# Residue replacements in a minibinder against a Clostridioides peptidoglycan recognition protein

The target is a peptidoglycan recognition protein family protein from Clostridioides.

Target sequence: MVDIIKMLTKKKCYPNKNNAKFIVIHETDNEDKGADAKRHAQALNNGNLEASVHYYVDDKVIYQTLDHKDGAWAVGKSYGTALVAGVTNYNSINIEICVNRDGNYTKARQNAIDLTRKLMKDLNISADKVIRHYDAKKNIVLVRCLIIQNYG

Starting minibinder sequence: MSKKVEKTYRTLVALVRNLVNTLGSIEAVIARGPSPENLETLRQLVEQFRDTPPLIVKAAAELRKAIEESQ

This is the structural model for those sequences.
Amino acid sequence: MVDIIKMLTKKKCYPNKNNAKFIVIHETDNEDKGADAKRHAQALNNGNLEASVHYYVDDKVIYQTLDHKDGAWAVGKSYGTALVAGVTNYNSINIEICVNRDGNYTKARQNAIDLTRKLMKDLNISADKVIRHYDAKKNIVLVRCLIIQNYG
Amino acid sequence: MSKKVEKTYRTLVALVRNLVNTLGSIEAVIARGPSPENLETLRQLVEQFRDTPPLIVKAAAELRKAIEESQ
């Protein structure tokens, strides 16, 4: 598994509000060259992002941006703002896979899978509590999802 | 508009959207009925709803300050 680099912040979070029961996997909405995990972690720490997650994952490295005990600011589009399977900002670990066009997305996705397996073991989270699909992008309304906003 | 004004405005927008989405999620969970799982989800959402307005007040004050500093 690639290295996990901690660049933790208390910006854009609900401190000490999280009890992780779910892992939610999402994709960034930034295909620009260089929009990798480091760039997103720096942007969050500098106050330049409107949302937050626990991890950013690209094809070379993983950045942890929030302590697991902190609730993320995960806001997104959903049908009727309904949450799937009881997922909230106060019970989830949120992982974003970077989709920058100069990165190897297949490798980035594999790195996110590897991270997810580690977190399932470390946090005692079973596979049925992993929300692995970005059904909002496919407009499939029967989705289980964490609300994660993509800012345009 | 200065970069600091833009950043503080975006923070305020994100928090307001969090609050709106939280209320929508509360309504959706209520519609599902009062199972033990749904009641726990609701407790967490109500707690998040309570926790968000102080952050909005802080973000609004920071935005006001950023506007004053840009003038």
């Amino acid at each position: 598994m690639v290295d996990i680099i901690k660049m933790l912040t208390k910006k854009k979070c609900y401190p000490n509000k999280n009890n992780a029961k779910f892992i939610v996997i999402h994709e960034t909405d930034n295909e620009d060259k260089g929009a990798d995990a480091k760039r997103h972690a720096q942007a969050l720490n500098n106050g330049n992002l409107e949302a937050s997650v626990h991890y950013y994952v690209d094809d070379k490295v993983i950045y942890q941006t929030l302590d697991h005990k902190d609730g993320a600011w995960a806001v997104g589009k959903s049908y009727g703002t309904a949450l799937v399977a009881g997922v909230t900002n106060y019970n989830s670990i949120n992982i974003e896979i970077c989709v920058n066009r100069d990165g190897n997305y297949t490798k980035a996705r594999q790195n996110a899978i590897d991270l997810t397996r580690k977190l399932m073991k470390d946090l005692n989270i079973s596979a049925d509590k992993v929300i692995r699909h970005y059904d909002a992008k496919k407009n499939i309304v029967l989705v289980r999802c964490l609300i994660i906003q993509n800012y345009g | 508009m200065s970069k600091k004004v833009e950043k503080t405005y975006r923070t305020l927008v994100a928090l307001v959207r969090n609050l709106v989405n939280t209320l929508g999620s509360i309504e959706a969970v209520i519609a599902r009925g009062p199972s033990p799982e749904n009641l726990e989800t609701l407790r967490q959402l109500v707690e998040q709803f309570r926790d968000t307005p102080p952050l909005i007040v802080k973000a609004a004050a920071e935005l006001r300050k950023a506007i004053e500093e840009s003038q």

All structures and binding changes described here are computational predictions, not experimental observations.

## R10K/T11I

R10K/T11I, in binder helix 1, is predicted to diminish binding greatly. Originally, binder Arg10 rests against target Glu50 and binder Thr11 hydrogen-bonds to target Lys12. The variant cannot be placed reliably on the target, so its contacts are unknown. The starting design remains the parent sequence, the best so far, from which the next variant is made and against which it is judged.

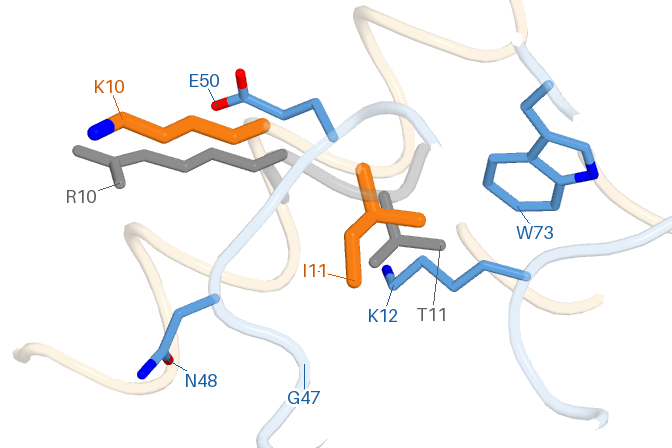
R10K/T11I near target Lys12, Asn48 and Glu50, with old side chains gray, new ones orange and target residues blue. The close-ups each come from a single predicted structure, whose polar contacts are dashed; the description keeps to bonds found in a majority of the models.

## L55A

With L55A, in binder helix 2, the modelled interaction gets much weaker. Binder Leu55 lies against target Tyr14, whereas the alanine variant has no dependable binding position. A methyl group is probably too short to cover the aromatic ring.

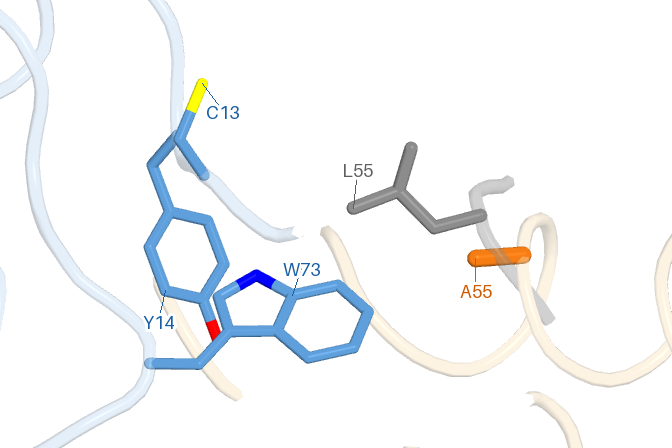
L55A beside target Cys13, Tyr14 and Trp73.

## A14G

A14G is predicted to boost binding. Binder Ala14 presses on target Glu50, while glycine only grazes it and target Trp73. Binder Arg10, Val13 and Asn18 gain contacts with target Asn48, Glu50 and Trp73, respectively, although binder Ser25 loses target Leu83. Removing the methyl group may let helix 1 settle closer. This variant becomes the parent sequence.

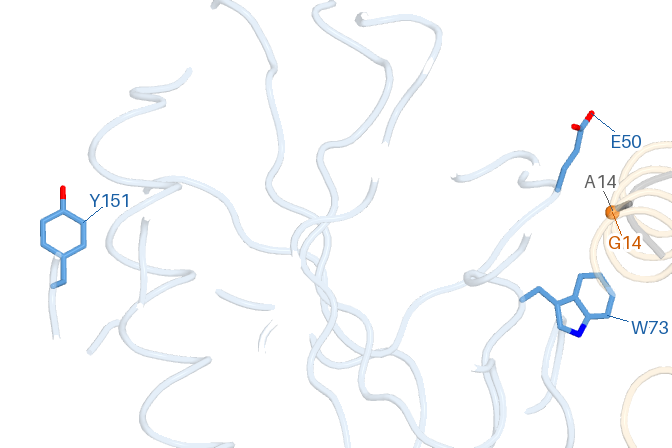
A14G beside target Glu50 and Trp73.

## R10E/L15M

R10E/L15M weakens the modelled interaction. Binder Arg10 touches target Glu50 and hydrogen-bonds to the backbone of target Asn48; glutamate loses these contacts and brings a like charge near Glu50. Binder Met15 keeps leucine's contact with target Trp73. Repulsion is a plausible cause, though neither replacement is tested alone.

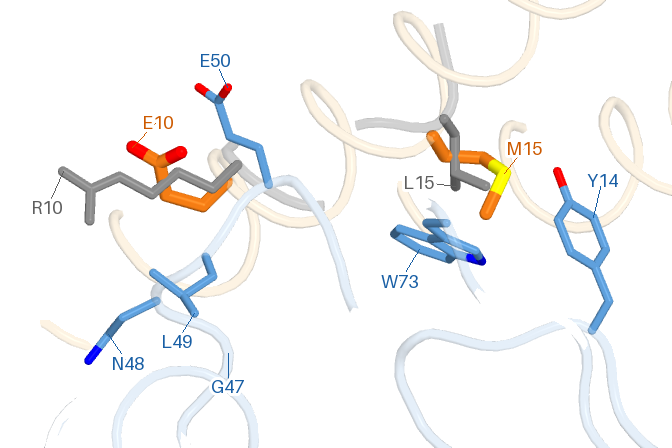
R10E/L15M with target Asn48, Glu50 and Trp73.

## G14Y/E47Y

For G14Y/E47Y, predicted binding diminishes sharply. Where glycine makes little contact, binder Tyr14 meets target Glu50, Ala51, Trp73 and Lys77 and hydrogen-bonds to the Trp73 backbone. However, the binder shifts, and its Arg10 and Val13 lose their recently gained contacts. Binder Tyr47 still touches target Tyr90 but lacks glutamate's salt bridge to target Lys17. Either the added bulk or the lost charge could be responsible.

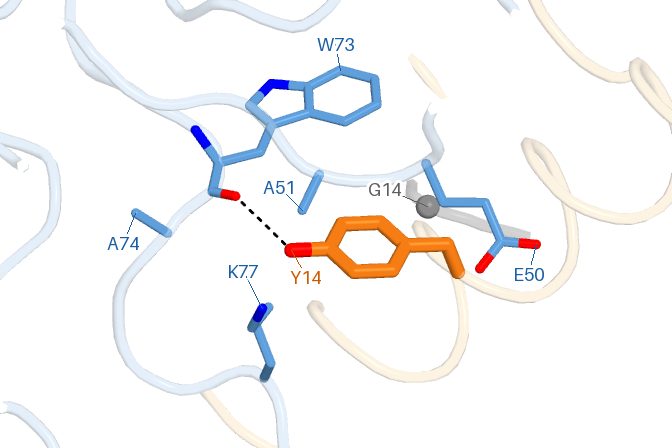
G14Y among target Glu50, Ala51, Trp73 and Lys77.

## N18A/R32M

N18A/R32M makes the modelled interaction far weaker. Binder Asn18 hydrogen-bonds to target Tyr14 and touches target Trp73, while alanine scarcely reaches the tyrosine. Binder Arg32 donates hydrogen bonds to the target backbone at Ala82 and Leu83, which methionine's side chain cannot do. Both polar losses may contribute.

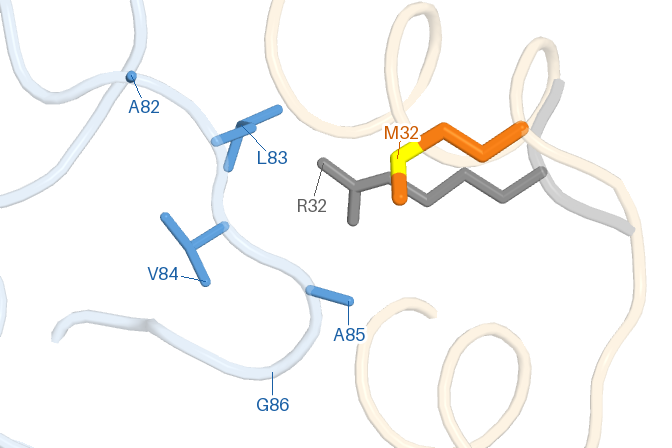
R32M near target Ala82, Leu83 and Ala85.

## Q48L

Q48L leaves predicted binding essentially unchanged and is not retained. Binder Leu48 preserves glutamine's contacts with target Tyr14 and Tyr90 and adds target Asn89, suggesting that either side chain can cover these rings.

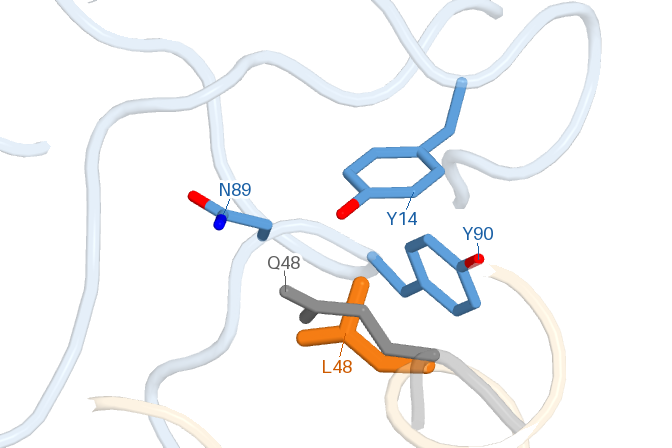
Q48L with target Tyr14, Asn89 and Tyr90.

## T11I

On its own, T11I is predicted to diminish binding. Binder Thr11 hydrogen-bonds to target Lys12, whereas isoleucine only brushes target Lys12 and Trp73. Both side chains are branched, so the missing hydroxyl is a likely cause.

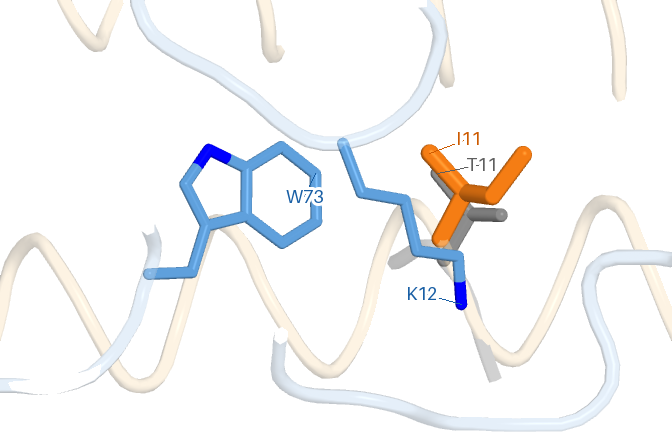
T11I beside target Lys12 and Trp73.

## T11D

With T11D, the modelled interaction gets weaker. The hydrogen bond from binder Thr11 to target Lys12 becomes a salt bridge, while binder Asn21 loses a hydrogen bond to target Ser78. The charge pair may not repay the cost of stripping water from aspartate, leaving neutral, polar threonine the better fit.

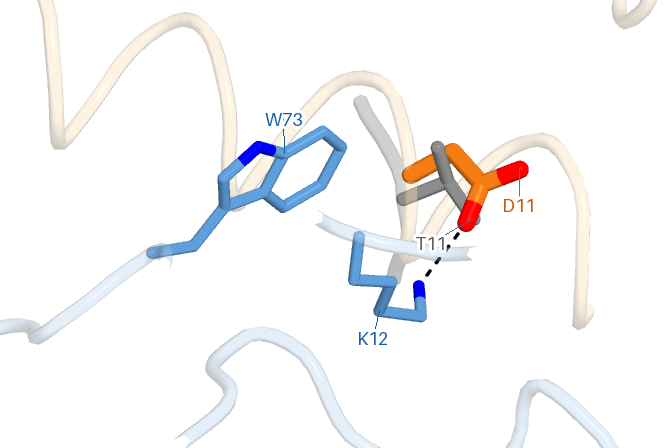
T11D beside target Lys12 and Trp73.

## V13W/S25G

V13W/S25G has little effect on predicted binding and is set aside. Binder Trp13 touches target Glu50, as valine does. Binder Ser25 only skims target Gly76, Lys77 and Ala82, so little seems to be lost when glycine leaves them.

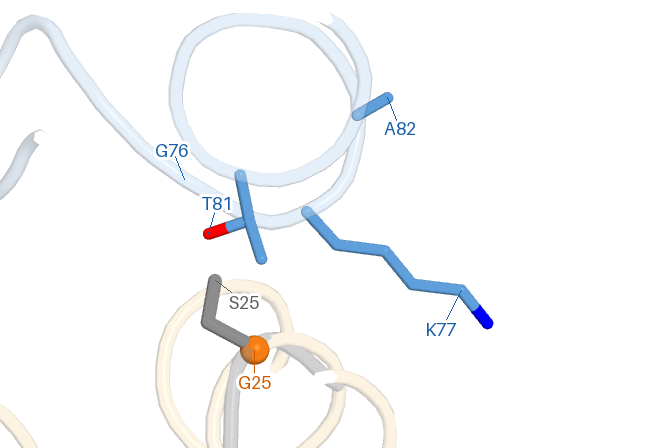
S25G near target Gly76, Lys77 and Ala82.

## L15F/L55A

L15F/L55A is predicted to diminish binding severely. Binder Leu15 and Leu55 cover target Trp73 and Tyr14, respectively, but the variant yields no trustworthy complex. L55A alone was already very damaging in the starting design, so phenylalanine's effect cannot be judged.

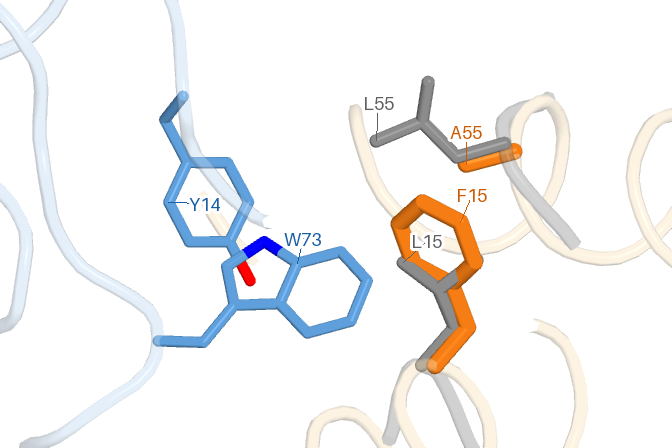
L15F/L55A with target Tyr14 and Trp73.

## R32F

R32F gives a weaker modelled interaction. Binder Phe32 trades arginine's hydrogen bonds to the backbone of target Ala82 and Leu83 for contact with target Ala85. That small nonpolar surface apparently offers too little in return.

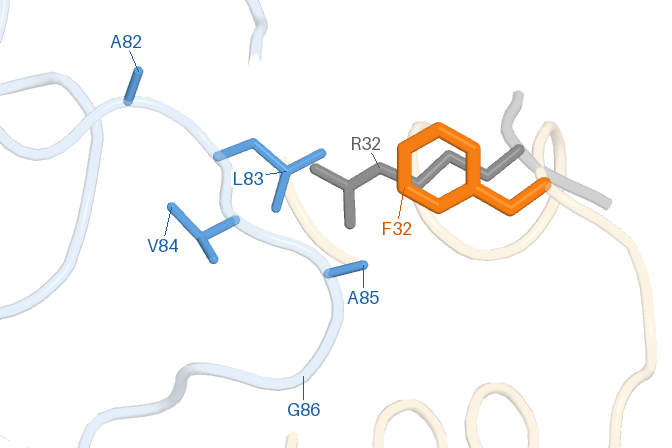
R32F near target Ala82, Leu83 and Ala85.

## N21D/S25D

With N21D/S25D, the modelled interaction gets stronger. Binder Asp21 keeps asparagine's contacts with target Gly76 and Ser78, including hydrogen bonds to the serine, and adds contact and a backbone hydrogen bond with target Lys77. Binder Asp25, replacing a loosely engaged serine, reaches target Leu83. A carboxylate plausibly suits the backbone amides and hydroxyl around target Ser78, but either replacement could supply the gain. Both enter the parent sequence.

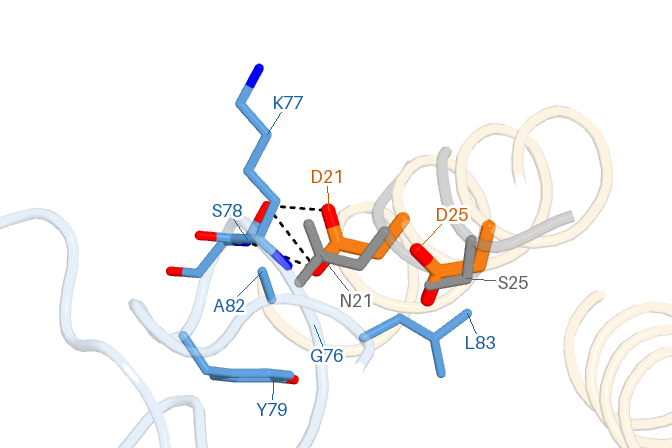
N21D/S25D with target Gly76, Lys77, Ser78 and Leu83.

## V29T/L55M

V29T/L55M is predicted to boost binding. Binder Thr29 gives up valine's marginal contact with target Leu83, and binder Met55 lies against target Tyr14, as leucine does. Elsewhere, binder Arg32 gains contact with target Ala85 and binder Asp25 loses target Leu83. Flexible methionine may fit the ring better, though the contacts do not clearly explain the gain. Both replacements are carried forward.

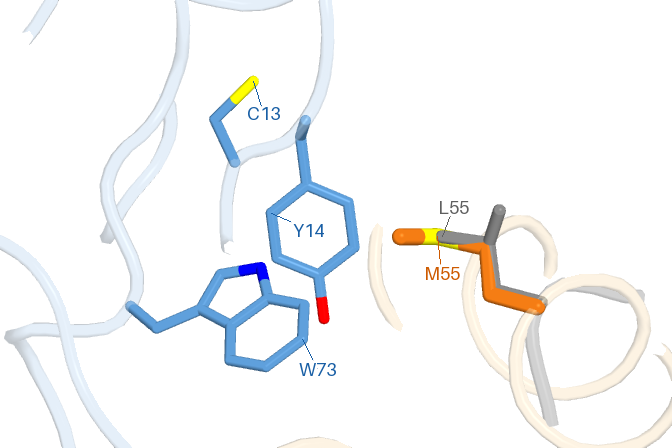
L55M beside target Cys13, Tyr14 and Trp73.

## G14P/D51A

G14P/D51A greatly weakens the modelled interaction. Binder Pro14 meets target Glu50 and Trp73 more fully than glycine, but proline tends to distort helices, and binder Lys7 and Arg10 lose contacts. Replacing binder Asp51 removes a salt bridge to target Lys17 and a hydrogen bond to target Tyr90. The two effects cannot be separated.

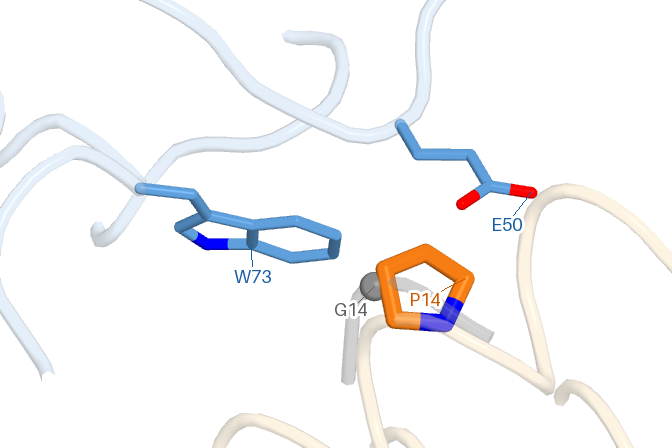
G14P beside target Glu50 and Trp73.

## R32D

With R32D, predicted binding stays about the same, and the parent sequence is kept. Binder Asp32 makes no lasting contact with the target. By now binder Arg32 only leans on target Ala85, without its earlier backbone hydrogen bonds, which may explain why it has become replaceable.

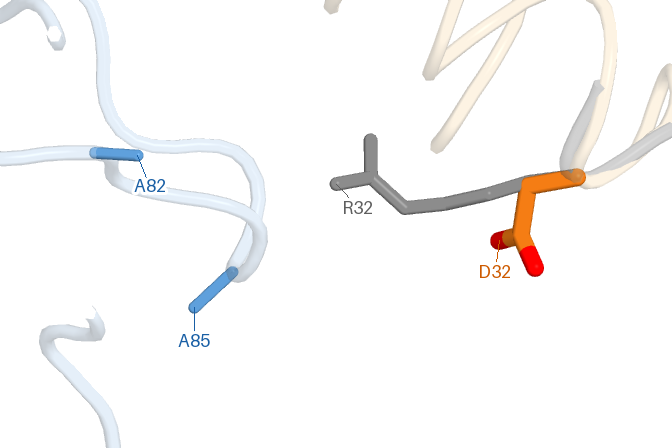
R32D near target Ala82 and Ala85.

## M55S

M55S is predicted to diminish binding substantially. Binder Met55 covers target Tyr14, while small, polar serine holds no persistent contact. As with alanine, the result suggests that this position needs a long hydrophobic side chain.

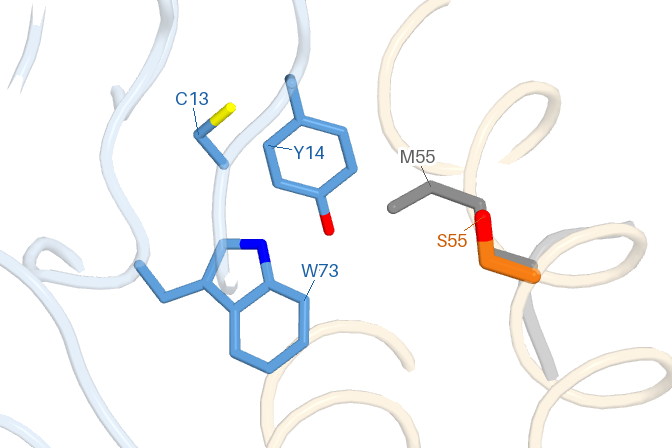
M55S beside target Cys13, Tyr14 and Trp73.

## L15A/D21E

In L15A/D21E, the modelled interaction gets weaker. Binder Ala15 still touches target Trp73, but binder Glu21 retains only target Gly76, losing aspartate's contact with Lys77 and hydrogen bonds to Ser78. Hydrogen bonds from binder Thr11 to target Lys12 and from binder Asn18 to target Tyr79 also disappear. Glutamate may be too long here, although trimming binder Leu15 could also matter.

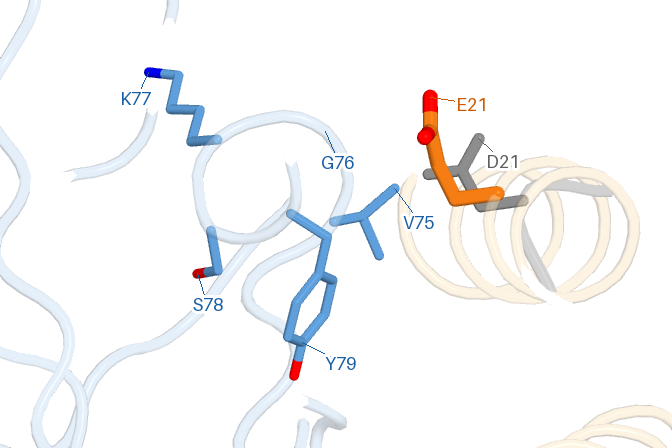
D21E with target Gly76, Lys77 and Ser78.

## L45F

L45F leaves the modelled interaction about as strong and is not adopted. Binder Phe45 sits against target Thr88, as leucine does, so the larger ring appears tolerated without adding much.

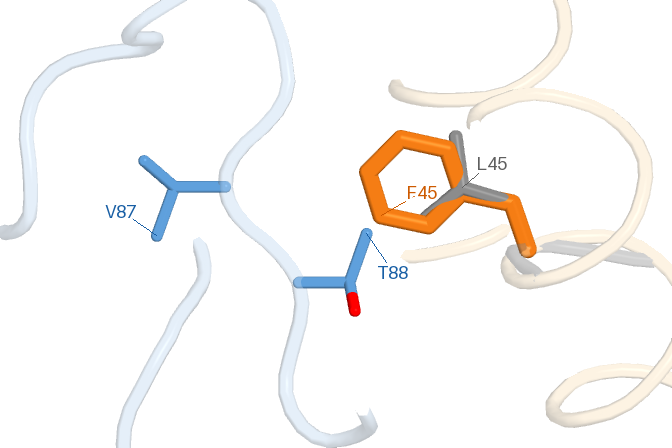
L45F beside target Val87 and Thr88.

## A14G/N21D/S25D/V29T/L55M

The best design overall carries A14G/N21D/S25D/V29T/L55M. Its modelled interaction is far stronger than that of the starting design, and its interface is predicted with confidence.

Final sequence: MSKKVEKTYRTLVGLVRNLVDTLGDIEATIARGPSPENLETLRQLVEQFRDTPPMIVKAAAELRKAIEESQ

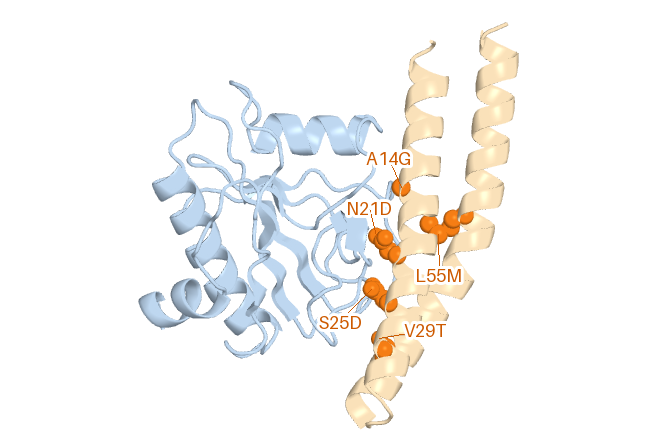
The whole final complex, with the target pale blue, the binder pale orange and side chains that differ from the start as orange spheres.

On binder helix 1, the predictions favor glycine at position 14, opposite target Glu50 and Trp73, and threonine over isoleucine or aspartate at position 11, opposite target Lys12. Paired replacements suggest, less firmly, keeping binder Arg10 near target Glu50, binder Asn18 near target Tyr14 and Tyr79, and binder Asp21 at target Ser78.

On binder helix 2, they favor a long hydrophobic residue, methionine or leucine, at position 55 against target Tyr14. Acidic binder Glu47 and Asp51 pair with target Lys17 and appear worth keeping, though neither is replaced alone. Binder positions 45 and 48 tolerate the hydrophobic alternatives tried, and binder Arg32 seems to matter only while it bonds to the target backbone.

The predictions argue most clearly against a small residue at binder position 55. More tentatively, they disfavor a bulky residue or proline at binder position 14, an acid at position 10 and a longer acid at position 21.